Mutating a nanobody against a dynein light chain

The target is a dynein light chain from Emiliania huxleyi, and the binder is a 124-residue nanobody.

Target sequence: MDDDEGVAFEGETIKPLVERIVQKEIAPDYLWNAKSSDLQSVVIENILKELAAENENAAREGKRPFKFVVLCELQQNVGAGLANACTCHWDSSTDGHCVFKYETEHVQALVTVYGVQN

Starting nanobody: QVQLQESGGGLVQAGGSLRLSCAASEHSLSLGTLGWFRQAPGKEREFVAAIVWITGNTYYADSVKGRFTISRDNAKRTQYLQMSSLKPEDTAVYYCAAQEEIRYVGREEDYDYWGQGTQVTVSS

Structure prediction before any mutation:
């Protein structure tokens, strides 16, 4: 019988990683500007770097890796409304996501990490 | 700043069990990997076990697989190494270690924070 050592992707366990990176990269006094897309890219890349490293650990031990999607939405905090929704058709026993909202006086960041196992 | 404190070491007879604990300071919530290394006299420090926070995956050196179990208590910010079926060859100083960012779990150079170590002695 195969040793299935895959672990379910759980949003609460991912949240501290996302929070650490977002808080490191988006200072409380950061102002939205024409180069805010560069900041989004840095946040996404740093999250993916660590997720890829864990996939490499898993691969060395024959564990099933995850495929990841990371979204970063950055909005000026000016009182405009935003409605965002997502639903997934997937395997709820292994797949999952994390949504982390970071808000300062100046910006709102919504970072979502999806993990799916194939 | 993260500080790691081991406890639970001591003298035990072969075949016995021992549980090591490692407590981390107030910043441990953001640590990506928690691990244990050990160093026997005259030998290089070697990887024992690790747990990666985001996946819960556990990793073990071949020499301890099936005998040692790493776990964590999220509420207390504490990790544990349960050692069973101990052998004299397990005698070493055991070090708790942590990676702030997740990297390869088996390479000691990739760990950012280290405890002072706790002695485990297994008598025959």
């Amino acid at each position: 019988m195969d040793d299935d050592e895959g672990v379910a992707f759980e949003g609460e366990t991912i949240k501290p990683l996302v929070e650490r990176i977002v808080q490191k990269e988006i200072a409380p006094d950061y102002l939205w500007n024409a180069k805010s897309s560069d900041l989004q890219s840095v946040v996404i890349e740093n999250i993916l770097k660590e997720l890829a490293a864990e996939n490499e650990n898993a691969a060395r031990e024959g564990k099933r890796p995850f495929k990841f999607v990371v979204l970063c939405e950055l909005q000026q905090n000016v009182g405009a409304g935003l409605a965002n929704a997502c639903t997934c058709h997937w395997d709820s026993s292994t797949d999952g996501h994390c949504v982390f909202k970071y808000e300062t006086e100046h910006v709102q960041a919504l970072v979502t990490v999806y993990g799916v196992q194939n | 700043q993260v500080q790691l404190q081991e406890s639970g070491g001591g003298l035990v007879q072969a075949g016995g069990s021992l549980r090591l604990s490692c407590a981390a300071s107030e910043h441990s919530l953001s640590l990506g990997t928690l691990g244990w290394f050990r160093q026997a006299p005259g030998k290089e420090r070697e990887f024992v076990a690790a747990i990666v926070w985001i996946t819960g995956n556990t990793y073990y050196a071949d020499s301890v697989k099936g005998r040692f179990t790493i776990s964590r208590d999220n509420a207390k910010r504490t990790q544990y190494l349960q050692m069973s079926s101990l052998k004299p060859e397990d005698t070493a100083v055991y070090y708790c270690a942590a990676q702030e960012e997740i990297r390869y779990v088996g390479r000691e150079e990739d760990y950012d924070y280290w405890g002072q170590g706790t002695q485990v002695t297994v008598s025959s």

Numbering runs sequentially along each chain, not by an antibody scheme. Both the structures and the direction of each binding change are computed predictions, with no measurement to confirm them.

The site is mostly helical. One stretch of the target presents T13, the hydrophobic I14 and L17, and the basic R20. Another presents a largely polar face made of E50, E54, N57, A58, R60 and E61, with K63 in the following loop. The starting nanobody reaches both stretches with CDR2 and CDR3, while CDR1 meets target R20.

1. The first round changes Y to F at position 59, in the binder's CDR2, and the variant scores far below the starting design. Y59 lies against target E54, N57, A58, E61 and K63 and hydrogen-bonds to E54. Phenylalanine keeps the ring but lacks the hydroxyl, and no reliable binding pose emerges. The inference is that the starting interface depends on that hydrogen bond. The start remains the current lead.

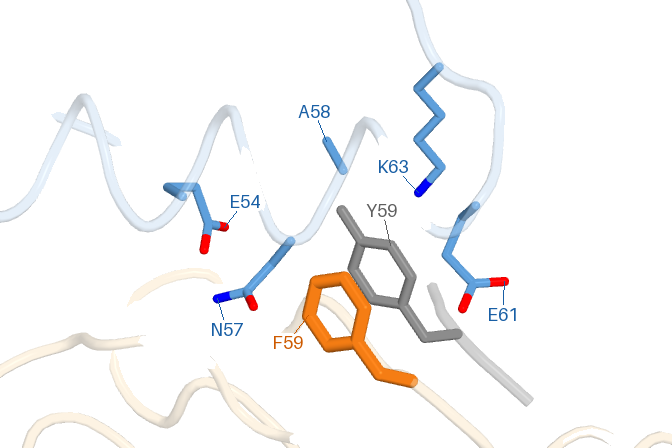
Y to F at position 59 beside target E54, N57, A58, E61 and K63, with the old side chain gray, the new one orange and target residues blue. The close-ups each come from a single predicted structure, whose polar contacts are dashed; the text goes by what most predictions agree on, which may be fewer bonds.

2. Two CDR3 mutations, E to M at position 101 and I to G at position 102, are together expected to hurt badly. Binder E101 forms a salt bridge with target K49 but sits near the like-charged E50, while I102 rests on target E50 and E54. The variant cannot be placed with confidence. Losing the bridge and the packing may outweigh any relief from repulsion.

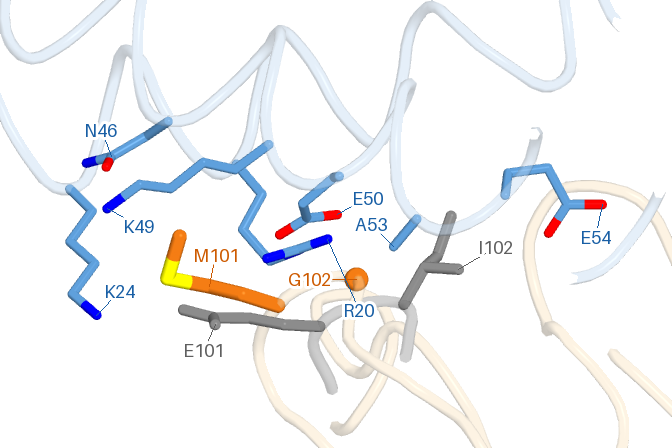
E to M at position 101 and I to G at position 102, near target K49, E50 and E54.

3. This round combines S to D at position 30, N to Y at position 57 and Y to N at position 59, and it scores far below the current lead. Binder S30, in CDR1, contacts target R20, and binder N57 and Y59 both hydrogen-bond to target E54. Disturbing that network is a plausible cause, but without a dependable pose no single mutation can be blamed.

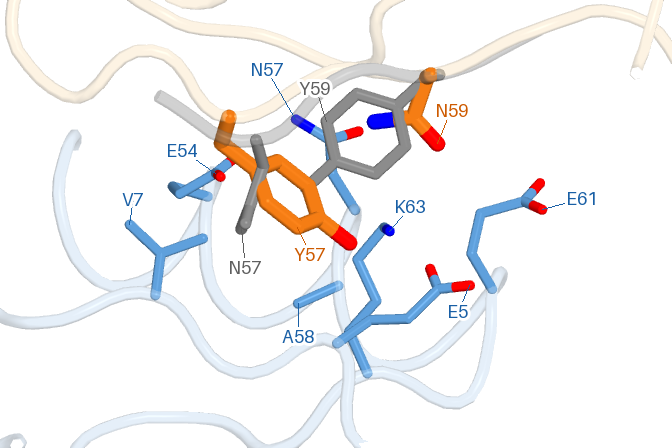
Y to N at position 59 and N to Y at position 57, overlaid on the earlier pose near target E54, E61 and K63.

4. Changing I to W at position 54, in CDR2, is expected to hurt a great deal. The isoleucine nestles against target I14 and L17, and its backbone hydrogen-bonds to T13. With tryptophan the binding geometry becomes uncertain. Both residues are hydrophobic, so the likelier problem is that the indole is too large for this patch.

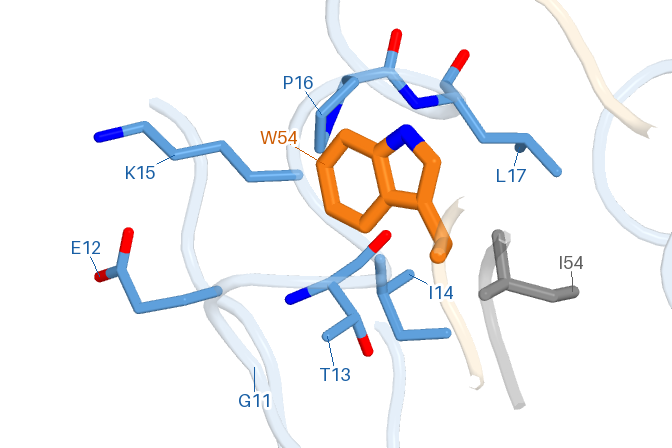
I to W at position 54, overlaid on the earlier pose near target T13, I14 and L17.

5. With Y to G at position 59 and I to V at position 102, the design scores far below the current lead. Glycine removes the ring that spans target E54 to K63, and valine shortens the side chain resting on target E50 and E54. No trustworthy complex results. Losing the ring is the bigger chemical change, though this round does not separate the two.

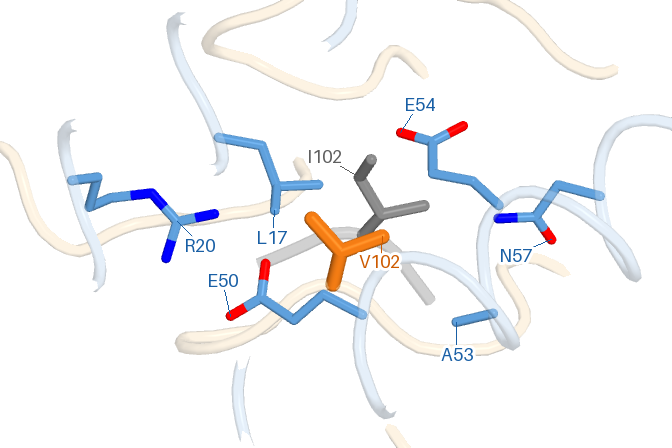
I to V at position 102, among target L17, E50, A53 and E54.

6. Next is G to Q at position 32, in CDR1, which scores above the current lead. Glycine has no consistent contact, whereas glutamine reaches target L17. Binder I102 also gains contact with target A53, while binder I54 loses its backbone hydrogen bond to T13. Covering the leucine with glutamine's methylene groups probably more than repays that loss. This variant becomes the current lead.

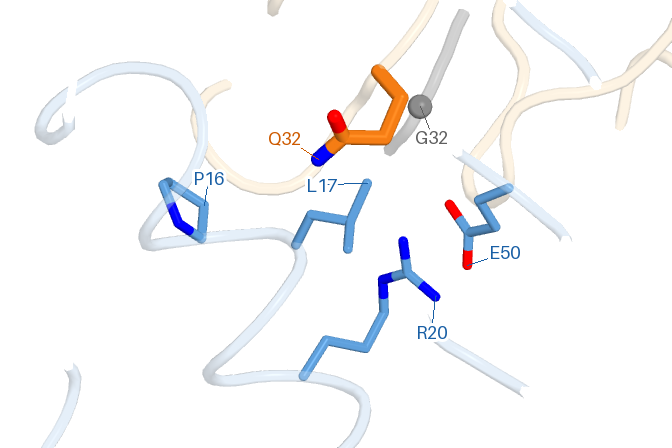
G to Q at position 32, with target P16, L17, R20 and E50.

7. Making both Y to R at position 59 and Y to R at position 104 is expected to hurt. Y59 had covered the target surface around A58 and E61, and Y104, in CDR3, had leaned on target R60. The nanobody now adopts a different pose, with R59 forming a salt bridge to target D38 and R104 touching the same residue. The new ion pair apparently does not make up for the original arrangement.

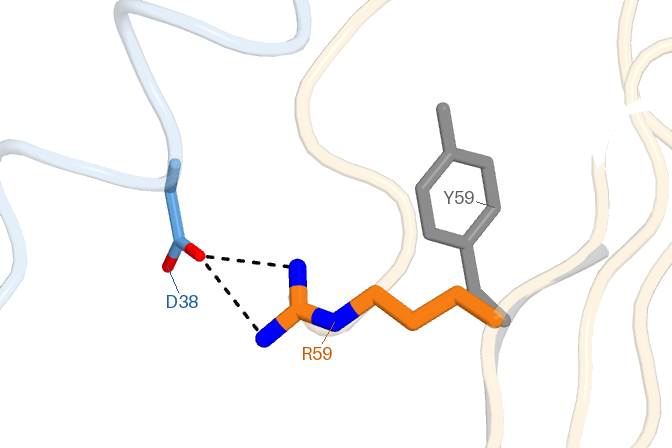
Y to R at position 59 beside target D38, with the old binder overlaid on the new pose.

8. A variant with L to S at position 29, Q to L at position 32 and V to P at position 105 scores far below the current lead. Position 29 still grazes target P16, and L32 still meets L17. Proline stays against target N57 but has no backbone NH, and valine's hydrogen bond to that residue disappears. Binder I102 also stops packing against target E50. These losses may outweigh new CDR2 backbone bonds to target A8 and E10, though no mutation is isolated.

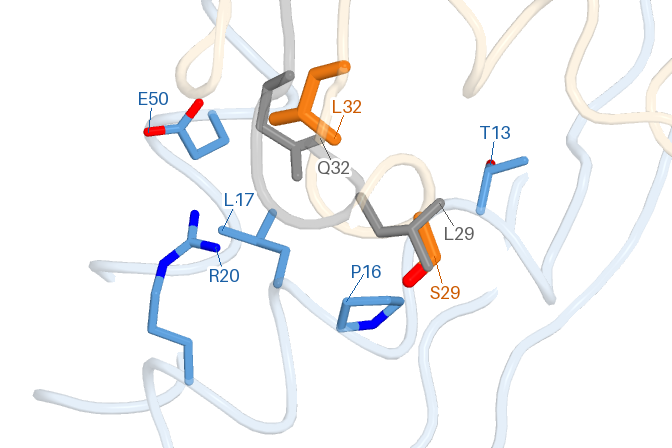
Q to L at position 32 and L to S at position 29, near target T13, P16 and L17.

9. In CDR2, T to R at position 55 is expected to hurt severely. Threonine hydrogen-bonds to target E54 and tucks against F66. Arginine might seem a natural partner for a glutamate, yet the variant finds no convincing pose. The space probably suits a short polar side chain and cannot take a long one.

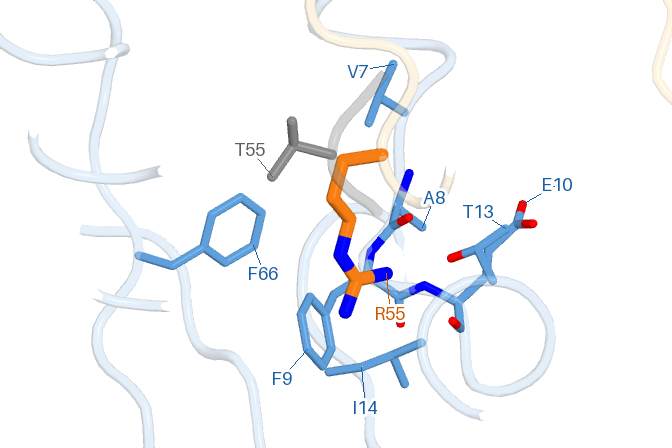
T to R at position 55, overlaid on the earlier pose near target A8, F9, E10 and F66.

10. Pairing W to K at position 53 with Y to D at position 104 is expected to help. In the current lead W53 only brushes target T13, whereas K53 lies against it and adds a backbone hydrogen bond. D104 turns simple contact with target R60 into a salt bridge. Elsewhere, binder Q32 bonds to the backbone of T13, and binder I54 and T55 pair backbone to backbone with target E10 and A8. Either mutation could drive the gain, and both are carried forward.

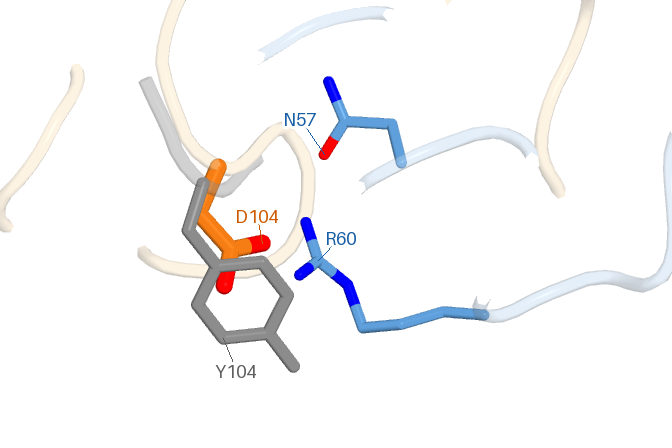
Y to D at position 104, with target N57 and R60.

11. The combination of L to Y at position 29, S to I at position 30 and I to V at position 54 scores above the current lead. Y29 settles onto target P16, which leucine only skimmed, and aromatic rings often pack well on proline. Position 30 remains marginal. V54 keeps target I14 and the E10 backbone bond, reaches F9, and trades packing on T13 for a backbone hydrogen bond. Binder E100 gains a salt bridge to target R20 as binder R72 loses one to E10. The credit cannot be divided, and all three mutations are kept.

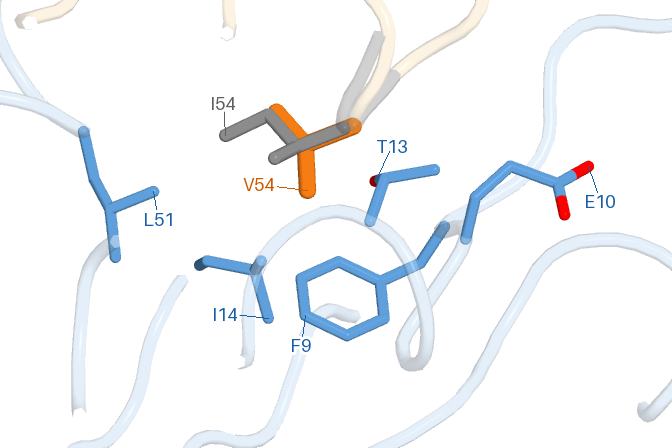
I to V at position 54, among target F9, E10, T13 and I14.

12. Mutating G to R at position 106, in CDR3, scores about level with the current lead. Glycine makes no lasting contact, while arginine forms a salt bridge with target E61. The cost of desolvating and ordering a flexible charged side chain may cancel the attraction. Glycine stays.

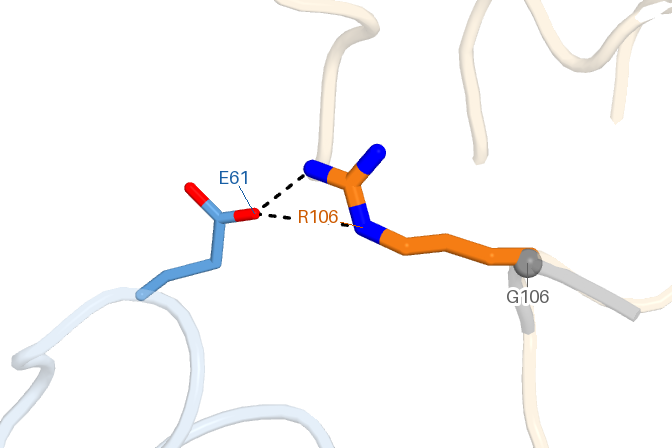
G to R at position 106, beside target E61.

13. On its own, I to A at position 102 scores far below the current lead. Isoleucine bridges the two helical stretches, touching target L17, E50 and E54. Alanine keeps the backbone hydrogen bond and contact with E50 but reaches neither L17 nor E54. This points to side-chain bulk as the important contribution here.

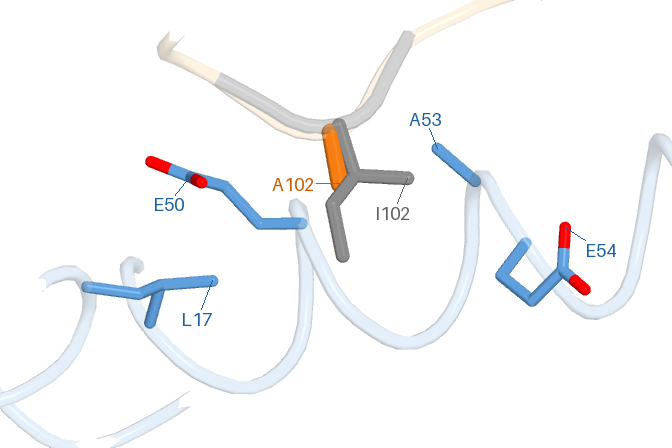
I to A at position 102, with target L17, E50, A53 and E54.

14. The reversal Q to G at position 32 is expected to hurt. It removes the contact with target L17 and the hydrogen bond to the backbone of T13. Although binder E100 gains packing against target R20, binder K53 loses its packing on T13, and V54 and T55 lose their backbone bonds to target E10 and A8. Glutamine therefore seems to support the neighboring CDR2 loop too, and it is retained.

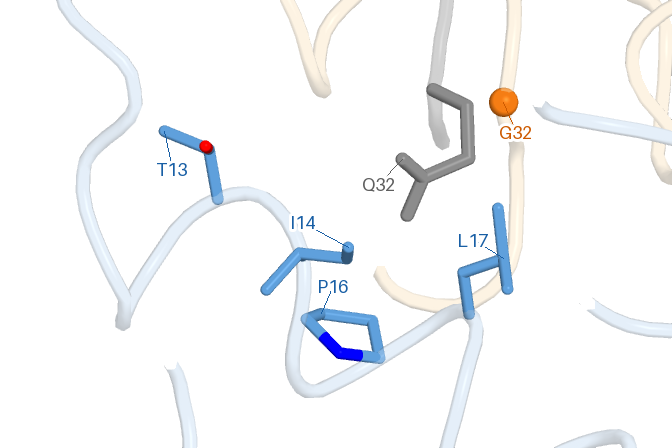
Q to G at position 32, with target T13, I14, P16 and L17.

15. Changing G to S at position 56, in CDR2, is expected to make little difference. Glycine has only a glancing contact with target A8, and serine adds a hydrogen bond to target E10. That bond may simply replace one with water. The current lead is unchanged.

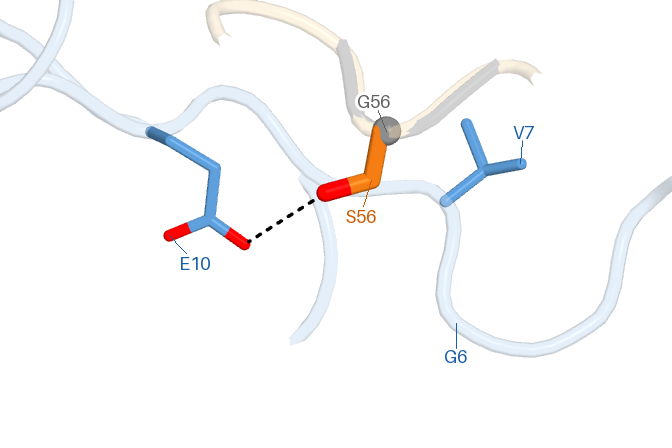
G to S at position 56, near target G6, V7 and E10.

16. Together, Y to R at position 29, Y to M at position 59 and R to K at position 103 score below the current lead. R29 stays on target P16 and adds a salt bridge to E19, and K103 preserves the backbone bond to target N57. M59 keeps only target E61 from tyrosine's broad footprint. Nearby, target K63 gains a hydrogen bond with binder T58 but loses contact with binder N57. The shrunken footprint at 59 is the likeliest cause, though it is not tested alone.

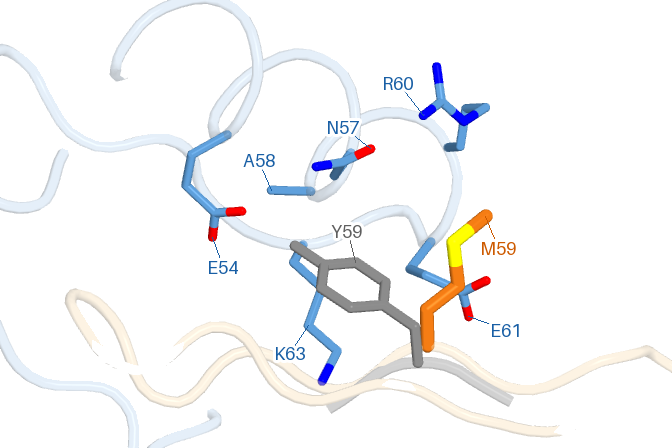
Y to M at position 59, with target E54, N57, A58, E61 and K63.

17. Tried again, Y to F at position 59 scores about the same as the current lead. Phenylalanine gives up the hydrogen bonds to target E54 and the backbone of A58 but still covers target N57, A58, E61 and K63. The same mutation scores far below its parent in round 1, so contacts gained since then may now hold the pose without the hydroxyl. Tyrosine is kept.

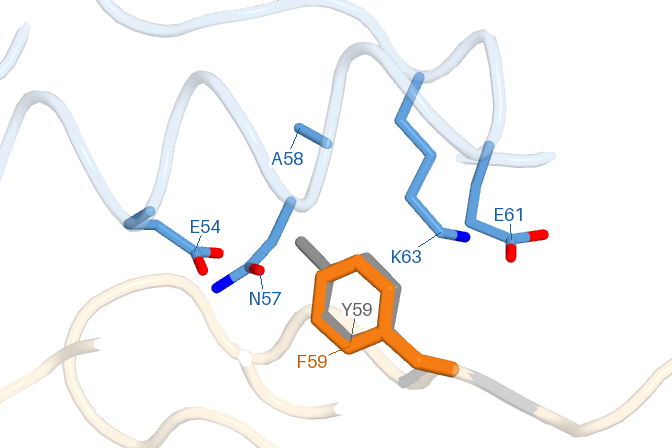
Y to F at position 59, with target E54, N57, A58, E61 and K63.

The best design is the one from round 11, which differs from the start at Y29, I30, Q32, K53, V54 and D104. It scores far above the starting nanobody, and its interface is predicted with confidence.

Final nanobody: QVQLQESGGGLVQAGGSLRLSCAASEHSYILQTLGWFRQAPGKEREFVAAIVKVTGNTYYADSVKGRFTISRDNAKRTQYLQMSSLKPEDTAVYYCAAQEEIRDVGREEDYDYWGQGTQVTVSS

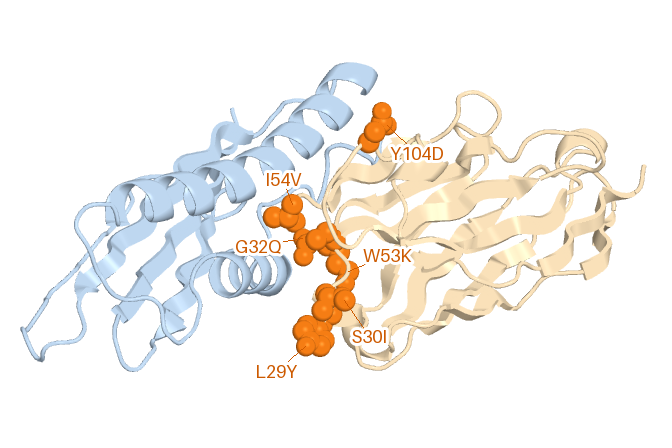
The whole final complex, with the target pale blue, the binder pale orange and side chains that differ from the start as orange spheres.

For this target, the predictions favor well-fitted packing around its L17 and I14. That means a bulky aliphatic residue such as isoleucine at binder position 102, glutamine at 32 to cover L17 and bond to target T13, and a compact branched residue at 54. They also favor threonine at 55, facing target E54, with the CDR2 backbone paired to target A8 and E10. Position 59 does best with an aromatic ring, and tyrosine is the safer choice across backgrounds.

Around that core, the favored design has tyrosine at 29 on target P16, lysine at 53 on T13, and acidic residues at 100 and 104 opposite target R20 and R60, although none of these is tested alone. The predictions argue against tryptophan at binder position 54, arginine at 55, glycine at 32, a small residue at 102 and, less certainly, proline at 105. An added salt bridge or hydrogen bond, as at 106 or 56, does not by itself improve predicted binding.